The target is serine/arginine repetitive matrix protein 1 from Actinomyces, or possibly one domain of it. Its binding site spans several strands, a helix and nearby loops.

Target sequence: MTACGSQEPSAASPSPAPAPASSGPAAGTRSPGEVDGAPYWSVPADVPGWSVRTMDQDGKNQLGNAVGCLFTTSQDVYQTSGRTDREETDLQAEKTTHSYEGSQVTNVSFSPAQDDLTAVKDGAGNAIETRHLEWTYTGADQQDYRGTMYLRVFTTTHMPVLMRVMYACPAGAYSATELETLMKGTALNDPGPADMDG

The starting binder is an 89-residue helical miniprotein: MTEEELKEKVKEILRENLKSLGAGKIANAIKELVEEFGDLIEGAKVALEGIKEVLREGKLGPEEIIIAMFVKDIMEDYLEELEKEAAAQ

This is the structural model for those sequences.
Amino acid sequence: MTACGSQEPSAASPSPAPAPASSGPAAGTRSPGEVDGAPYWSVPADVPGWSVRTMDQDGKNQLGNAVGCLFTTSQDVYQTSGRTDREETDLQAEKTTHSYEGSQVTNVSFSPAQDDLTAVKDGAGNAIETRHLEWTYTGADQQDYRGTMYLRVFTTTHMPVLMRVMYACPAGAYSATELETLMKGTALNDPGPADMDG
Amino acid sequence: MTEEELKEKVKEILRENLKSLGAGKIANAIKELVEEFGDLIEGAKVALEGIKEVLREGKLGPEEIIIAMFVKDIMEDYLEELEKEAAAQ
């Protein structure tokens, strides 16, 4: 039986040799587990106070800090039915607000989803439109937590995907400045024409 | 495999992997168990109950709750697609 306090198994990874993380992704280089023909994430791997928990398959990257914050990016293959990026993104934002039903958490509150053109950028620094959600909840440990999410469906890329980035903390540890630092080192690469409306 | 065995294997996958794997990979492992179970619709329902039980246990950290909730969303979509396919036959 694994004790609750067990440390993560080795995150030793497919990159055994080269220099450790740089503060920006190399252009055109895909992380392991990414889907060919789709947008992909690059994340910073050398932010002071943050360590890599997953740099890995299926397009997921996760960083954590010592006070319990997580920074997670994901790329998931998405089945679209001819709707626009906006329509699919709005659907997924709505579904996200319901995905906590039935969990042990209470006092769940989401902001209205809002357009954002500032936080997510491609590898050249061009803004990528996303939906921005903020939420709070009370965990089963009776502690308050706070998070921010940006999400975007790409329907017109060769392989359609749902792209998410999430920053979540115990509420007292949440820092908008910290999120800004992480996002500056984060890129959504190869978004194609990036037309939200089609 | 019985329903209880399926549910317990789903819970074990979550407990072992929420810290290291993305929601998609965890969901795929659960779908493989559902395929092994055989009755896909009932298996998906049982798997969803397993996910909900882990969420209700209150033992997950904040990051694990977030990933588990994404796994639940994926499996709900999977069940919905299975039900659509069955209704179309």

All structures are computed, and the effect of each substitution is inferred from the predicted interface rather than measured. Every substitution is in the binder. Each mutant is built from and compared with the reference, the best design so far.

Q: What does p.Arg56Lys + p.Pro62Phe do to the interaction with the target?

A: Nothing notable; the predicted interaction holds, and the starting design remains the reference. In binder helix 3, Lys56 keeps arginine's backbone hydrogen bond to target Gln104 and also touches Gly102. In helix 4, Pro62 rests against target Tyr145, while the larger Phe62 also reaches Leu70, Ala168 and Cys169. Salt bridges form elsewhere, but binder Ile66 leaves target Trp135, and the added contacts bring no net benefit.

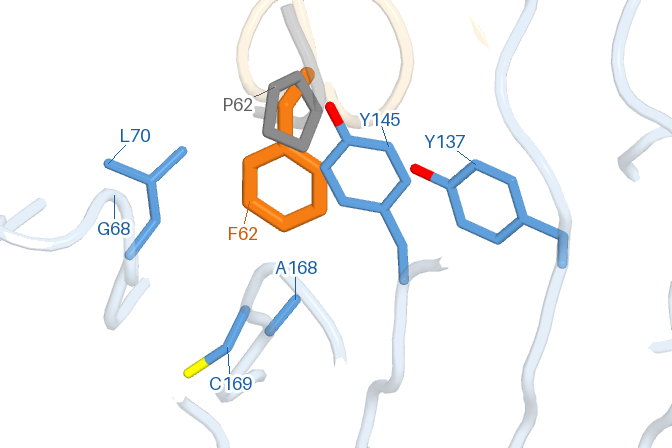
Binder p.Pro62Phe, old side chain gray and new orange, with target Leu70, Tyr145, Ala168 and Cys169 in blue. Only one of the repeated predictions is pictured each time, with dashes for its possible hydrogen bonds; the text follows the consensus of the predictions, so the two can differ.

Q: Does p.Lys25His + p.Glu63Ile compromise binding, match the reference or improve on it?

A: It compromises predicted binding. In the reference, Lys25 of helix 2 contacts target Asp58, partly through a backbone hydrogen bond, and Glu63 of helix 4 lies against target Leu70. The mutant gives up both charges and cannot be placed reliably on the target, so neither substitution can be singled out.

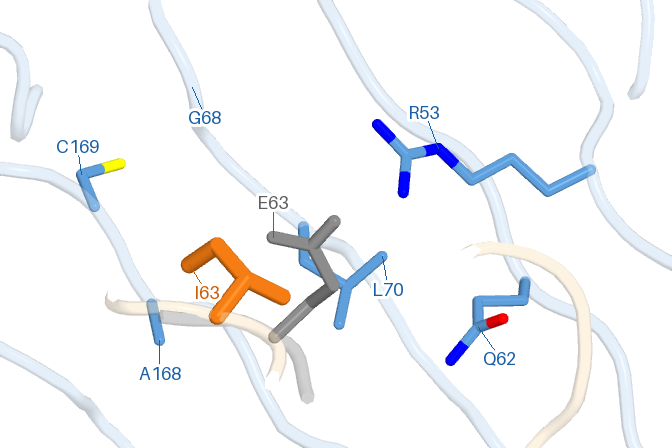
Binder p.Glu63Ile with target Arg53, Gln62 and Leu70.

Q: Summarise the binding consequence of p.Lys59Arg + p.Phe70Ile.

A: Reduced binding is predicted. The binder's loop residue Lys59 has no stable target contact, whereas Phe70 in helix 4 covers target strand residues Met149, Arg164 and Met166. Losing that ring is a plausible cause, but the substitutions come together and the mutant's placement is uncertain.

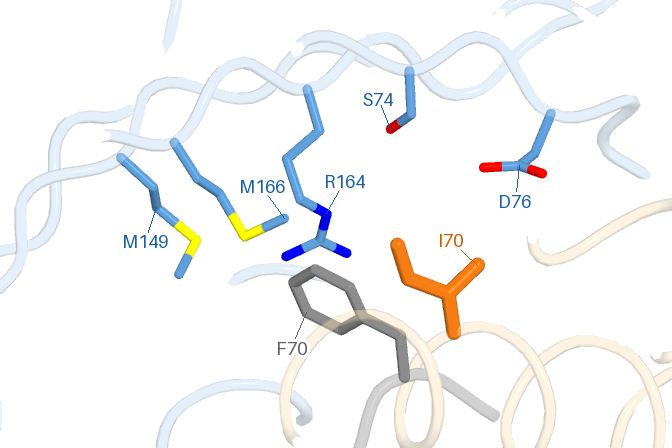
Binder p.Phe70Ile with target Met149, Arg164 and Met166.

Q: Would p.Glu63Met count as an affinity-maturing change?

A: No, it erodes predicted affinity. Methionine might seem a natural partner for target Leu70, which binder Glu63 touches, yet no dependable complex emerges. This suggests that the acidic group matters more here than added hydrophobicity.

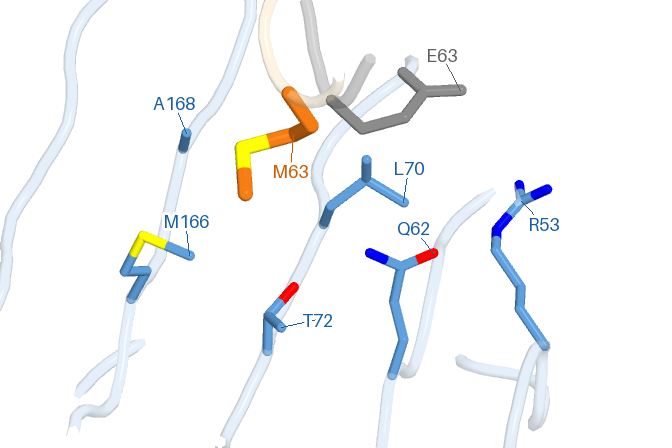
Binder p.Glu63Met with target Gln62, Leu70 and Thr72.

Q: In which direction does p.Ile66Trp shift affinity?

A: Downward; affinity is expected to drop. Ile66 in helix 4 nestles against target Trp135 and Met166. Tryptophan may be too bulky for that hydrophobic space, although there is no trustworthy bound arrangement to confirm it.

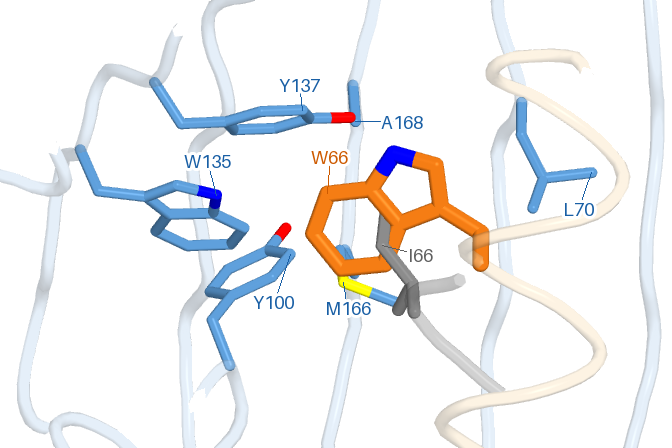
Binder p.Ile66Trp with target Tyr100, Trp135 and Met166.

Q: Would ordering p.Met69Ser give me a better, worse or equivalent binder?

A: A far better one, by prediction, and it becomes the reference. Both methionine and serine at this helix 4 position touch Ser99 on the target's helix. Elsewhere, binder Leu21 meets target Asp58, binder Glu63 leaves target Leu70, and binder Phe70 now lies against target Tyr78 and Leu162. The small, polar serine may let the binder settle into a position that methionine obstructs.

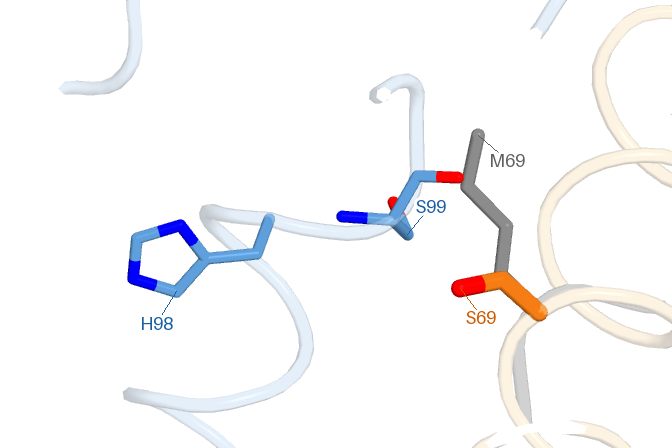
Binder p.Met69Ser with target His98 and Ser99, the old binder superimposed on the new pose.

Q: Say what p.Phe70Gln + p.Asp77Glu does to the interaction.

A: It tightens the modelled interaction, and both substitutions join Ser69 in the reference. Position 70 trades packing against target Tyr78 and Leu162 for a hydrogen bond to Arg164. Further along helix 4, Asp77 only grazes target Lys95, while the longer Glu77 forms a salt bridge with it. Binder Glu63 also gains a hydrogen bond to target Thr72. Both new side chains appear to suit their basic partners, but their contributions cannot be separated.

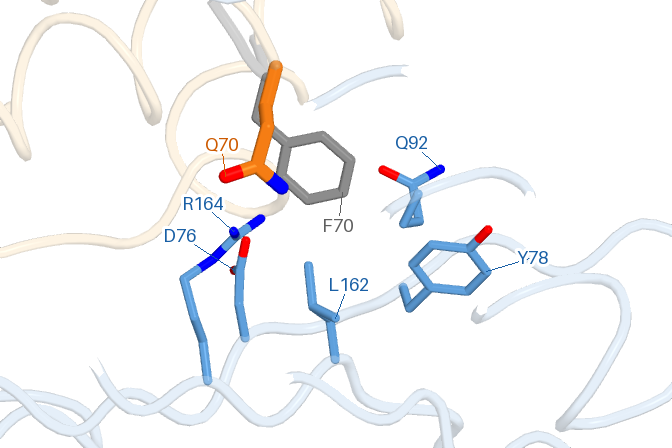
Binder p.Phe70Gln with target Tyr78, Leu162 and Arg164.

Q: Does p.Glu63Arg improve, preserve or compromise binding?

A: It severely compromises predicted binding, leaving no reliable placement. Binder Glu63 hydrogen-bonds to target Gln62 and Thr72 and touches Met166. Arginine is longer and oppositely charged, so it probably disrupts those bonds and may repel the target's nearby Lys60.

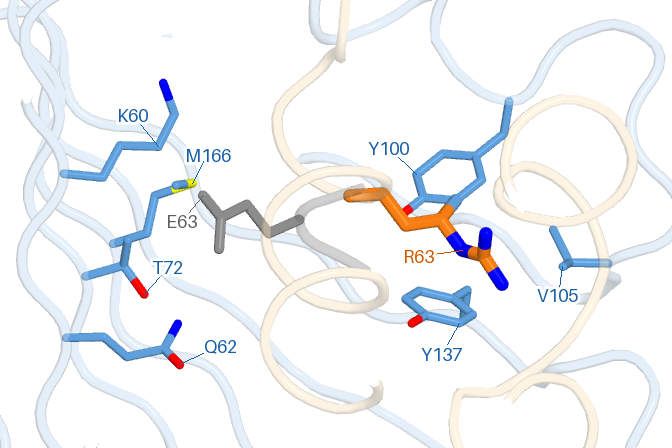
Binder p.Glu63Arg with target Lys60, Gln62, Thr72 and Met166.

Q: What is the binding consequence of p.Gly22Trp + p.Ile66Tyr?

A: Greatly reduced binding is predicted. In a binder loop, Trp22 presses against target Asp76, which glycine only brushes. Binder Tyr66 keeps isoleucine's contacts with target Ser99 and Met166 but exchanges Tyr100 and Trp135 for Thr96, Met149 and Arg164. A poor fit for large rings at 66 would agree with p.Ile66Trp, though Trp22 may share the blame.

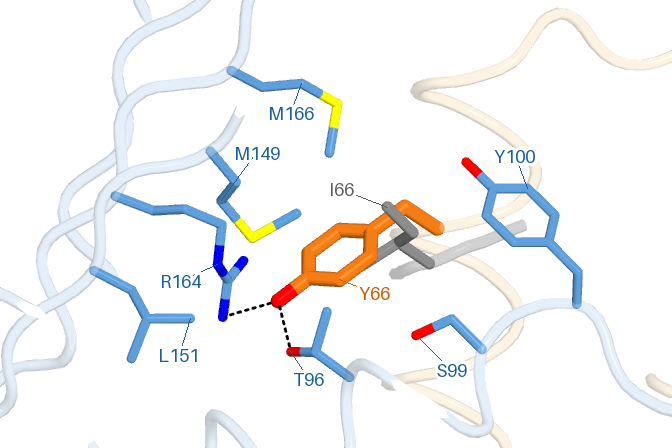
Binder p.Ile66Tyr with target Thr96, Ser99, Met149, Arg164 and Met166.

Q: Would p.Gln70Val + p.Glu81Ala mature affinity?

A: No, computed affinity falls. Valine cannot make glutamine's side-chain hydrogen bond and scarcely reaches target Arg164. Also in helix 4, Ala81 loses glutamate's marginal contact with target Gln79, and binder Glu63 loses its bond to target Thr72. Position 70 seems the likelier cause, though it is not tested alone.

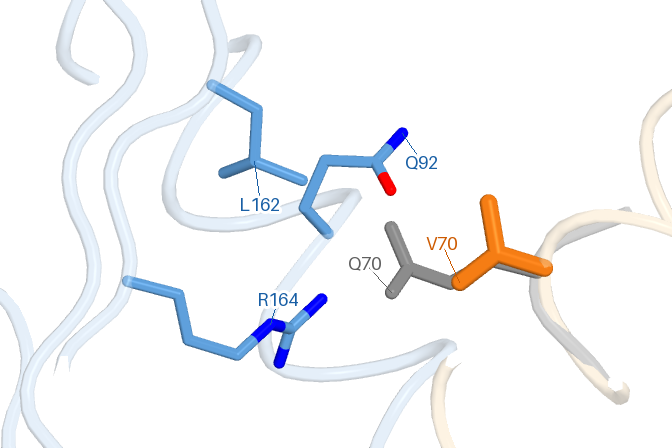
Binder p.Gln70Val with target Gln92, Leu162 and Arg164.

Q: Predict the direction in which p.Pro62Phe alone shifts affinity.

A: Neither direction; predicted affinity is about the same, and proline stays. Either residue makes a backbone hydrogen bond to target Tyr100 and touches Tyr137. The phenyl ring additionally reaches target Leu70, Tyr145 and Ala168, and the contacts do not explain why this earns nothing.

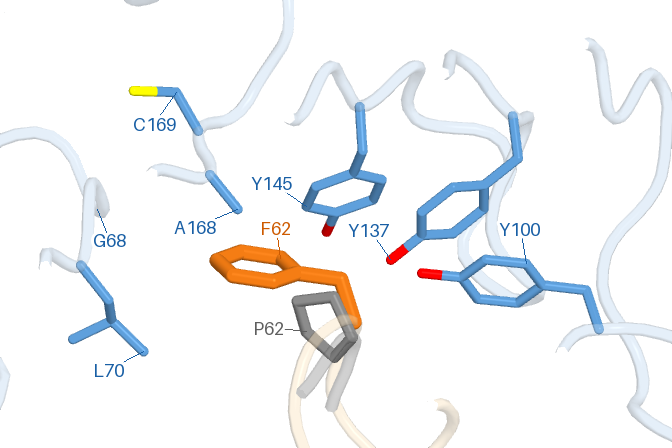
Binder p.Pro62Phe with target Leu70, Tyr100, Tyr137, Tyr145 and Ala168.

Q: If I order p.Gly24Leu, how does it compare with the binder I have now?

A: It is predicted to bind better and becomes the reference. Gly24 in helix 2 makes a backbone hydrogen bond to target Asp76; leucine instead leans on the neighbouring Val77. Binder Lys19 and Ala23 also lose backbone bonds, while binder Leu55 gains contact with target Ser103. Hydrophobic packing against the target strand plausibly outweighs the lost bonds.

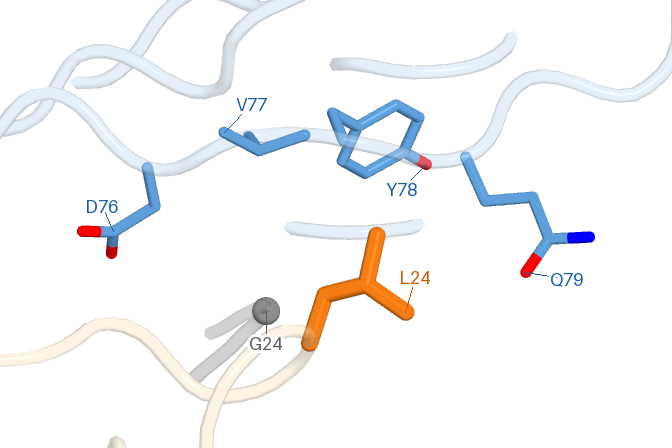
Binder p.Gly24Leu with target Asp76 and Val77.

Q: What does p.Gly58Ile + p.Pro62Phe do to the interaction?

A: It loosens the predicted interaction. The binder's loop residue Gly58 skims target Gln104 and Ala140, and isoleucine skims only Gln104. Phe62 retains proline's contacts and adds target Leu70, Met166 and Ala168, while binder Ile66 loses target Tyr100. Since Phe62 is neutral in earlier backgrounds, suspicion falls on replacing the flexible glycine, though this remains an inference.

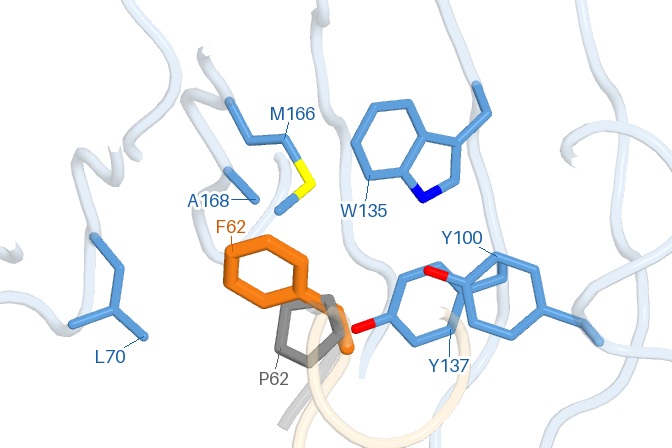
Binder p.Pro62Phe with target Leu70, Tyr100, Tyr137, Met166 and Ala168.

Q: Does p.Leu55Thr compromise binding relative to the reference?

A: No, predicted binding roughly matches, and Leu55 is kept. Both side chains at this helix 3 position touch Ser103 in a target loop, so that contact apparently does not need a large hydrophobic group.

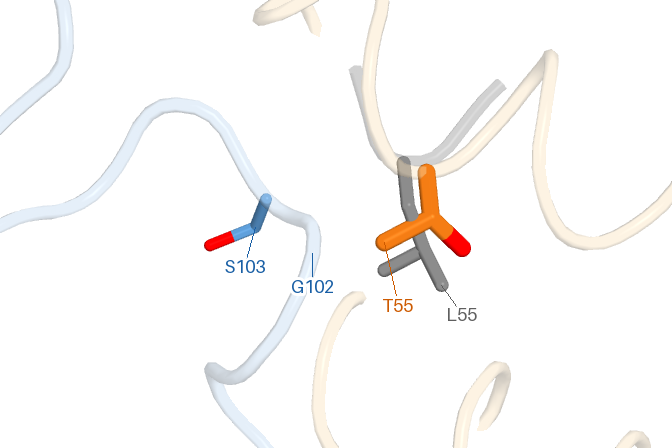
Binder p.Leu55Thr with target Gly102 and Ser103.

Q: Summarise the effect of p.Arg56Lys alone on binding.

A: Modelled binding is essentially unaltered, and Arg56 stays. Both basic residues hydrogen-bond to target Gln104 through the backbone, which probably makes the exchange easy to tolerate.

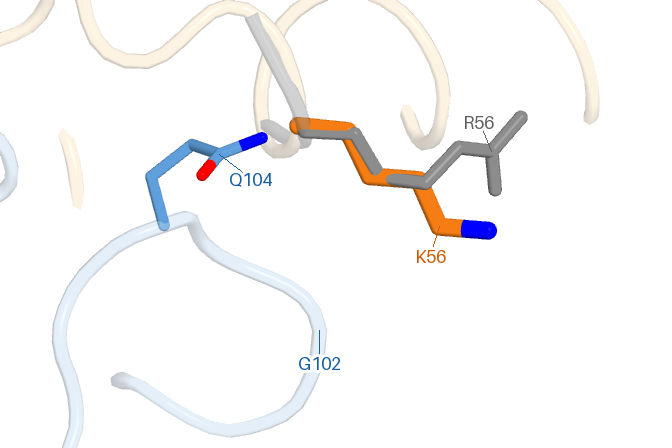
Binder p.Arg56Lys with target Gly102 and Gln104.

Q: Would p.Glu63Asp be considered affinity-maturing?

A: No, predicted affinity stays about level, and the reference stands. Binder Glu63 now forms a salt bridge with target Lys60. The shorter aspartate hydrogen-bonds to target Gln62 instead, while still touching Thr72 and Met166. Of the replacements tried here, only this one keeps the negative charge, which may be why it is tolerated.

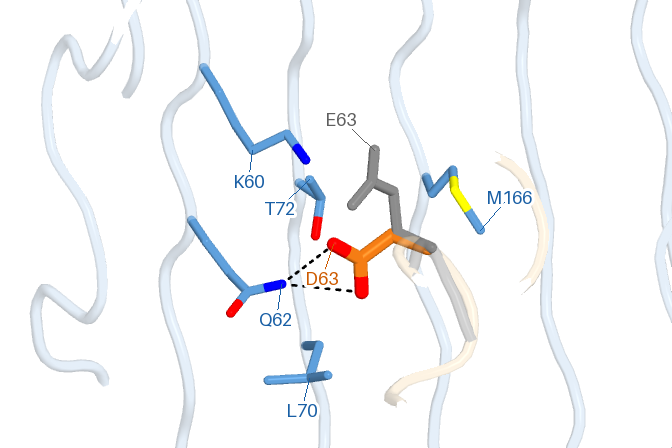
Binder p.Glu63Asp with target Lys60, Gln62, Thr72 and Met166.

The best design overall carries p.Gly24Leu + p.Met69Ser + p.Phe70Gln + p.Asp77Glu. It is predicted to bind far better than the start, with a confidently modelled interface.

Final sequence: MTEEELKEKVKEILRENLKSLGALKIANAIKELVEEFGDLIEGAKVALEGIKEVLREGKLGPEEIIIASQVKDIMEEYLEELEKEAAAQ

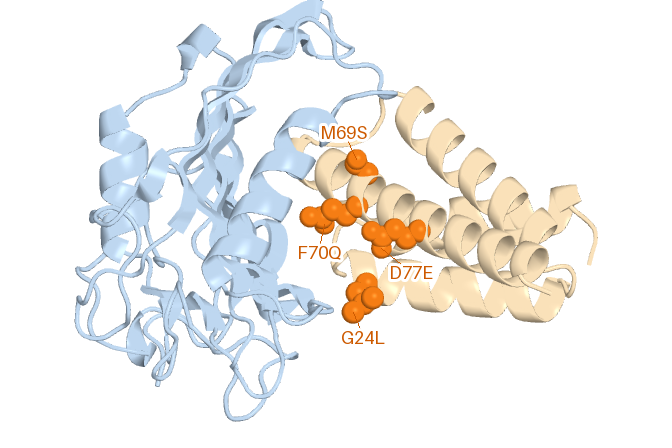
The whole final complex, target pale blue and binder pale orange, with side chains that differ from the start as orange spheres.

The predictions favor an interface carried mainly by binder helix 4. They prefer an acid at 63 near target Lys60 and Thr72, a medium-sized hydrophobic residue such as isoleucine at 66 against target Tyr100 and Met166, and especially a small serine at 69 facing target Ser99. Glutamine at 70 and glutamate at 77 are favored as a pair, although only Glu77, bridging to target Lys95, keeps a steady contact in the final complex. Proline suffices at 62.

Outside that helix, the predictions favor leucine at 24 against target Val77, with binder Leu21 and Lys25 meeting target Asp58, while positions 55 and 56 tolerate threonine and lysine respectively. They argue against hydrophobic or positive residues at 63, large aromatics at 66 and methionine at 69. Less certainly, because the evidence comes from paired substitutions, they also disfavor valine or isoleucine at 70 and bulky replacements for the binder's loop glycines 22 and 58.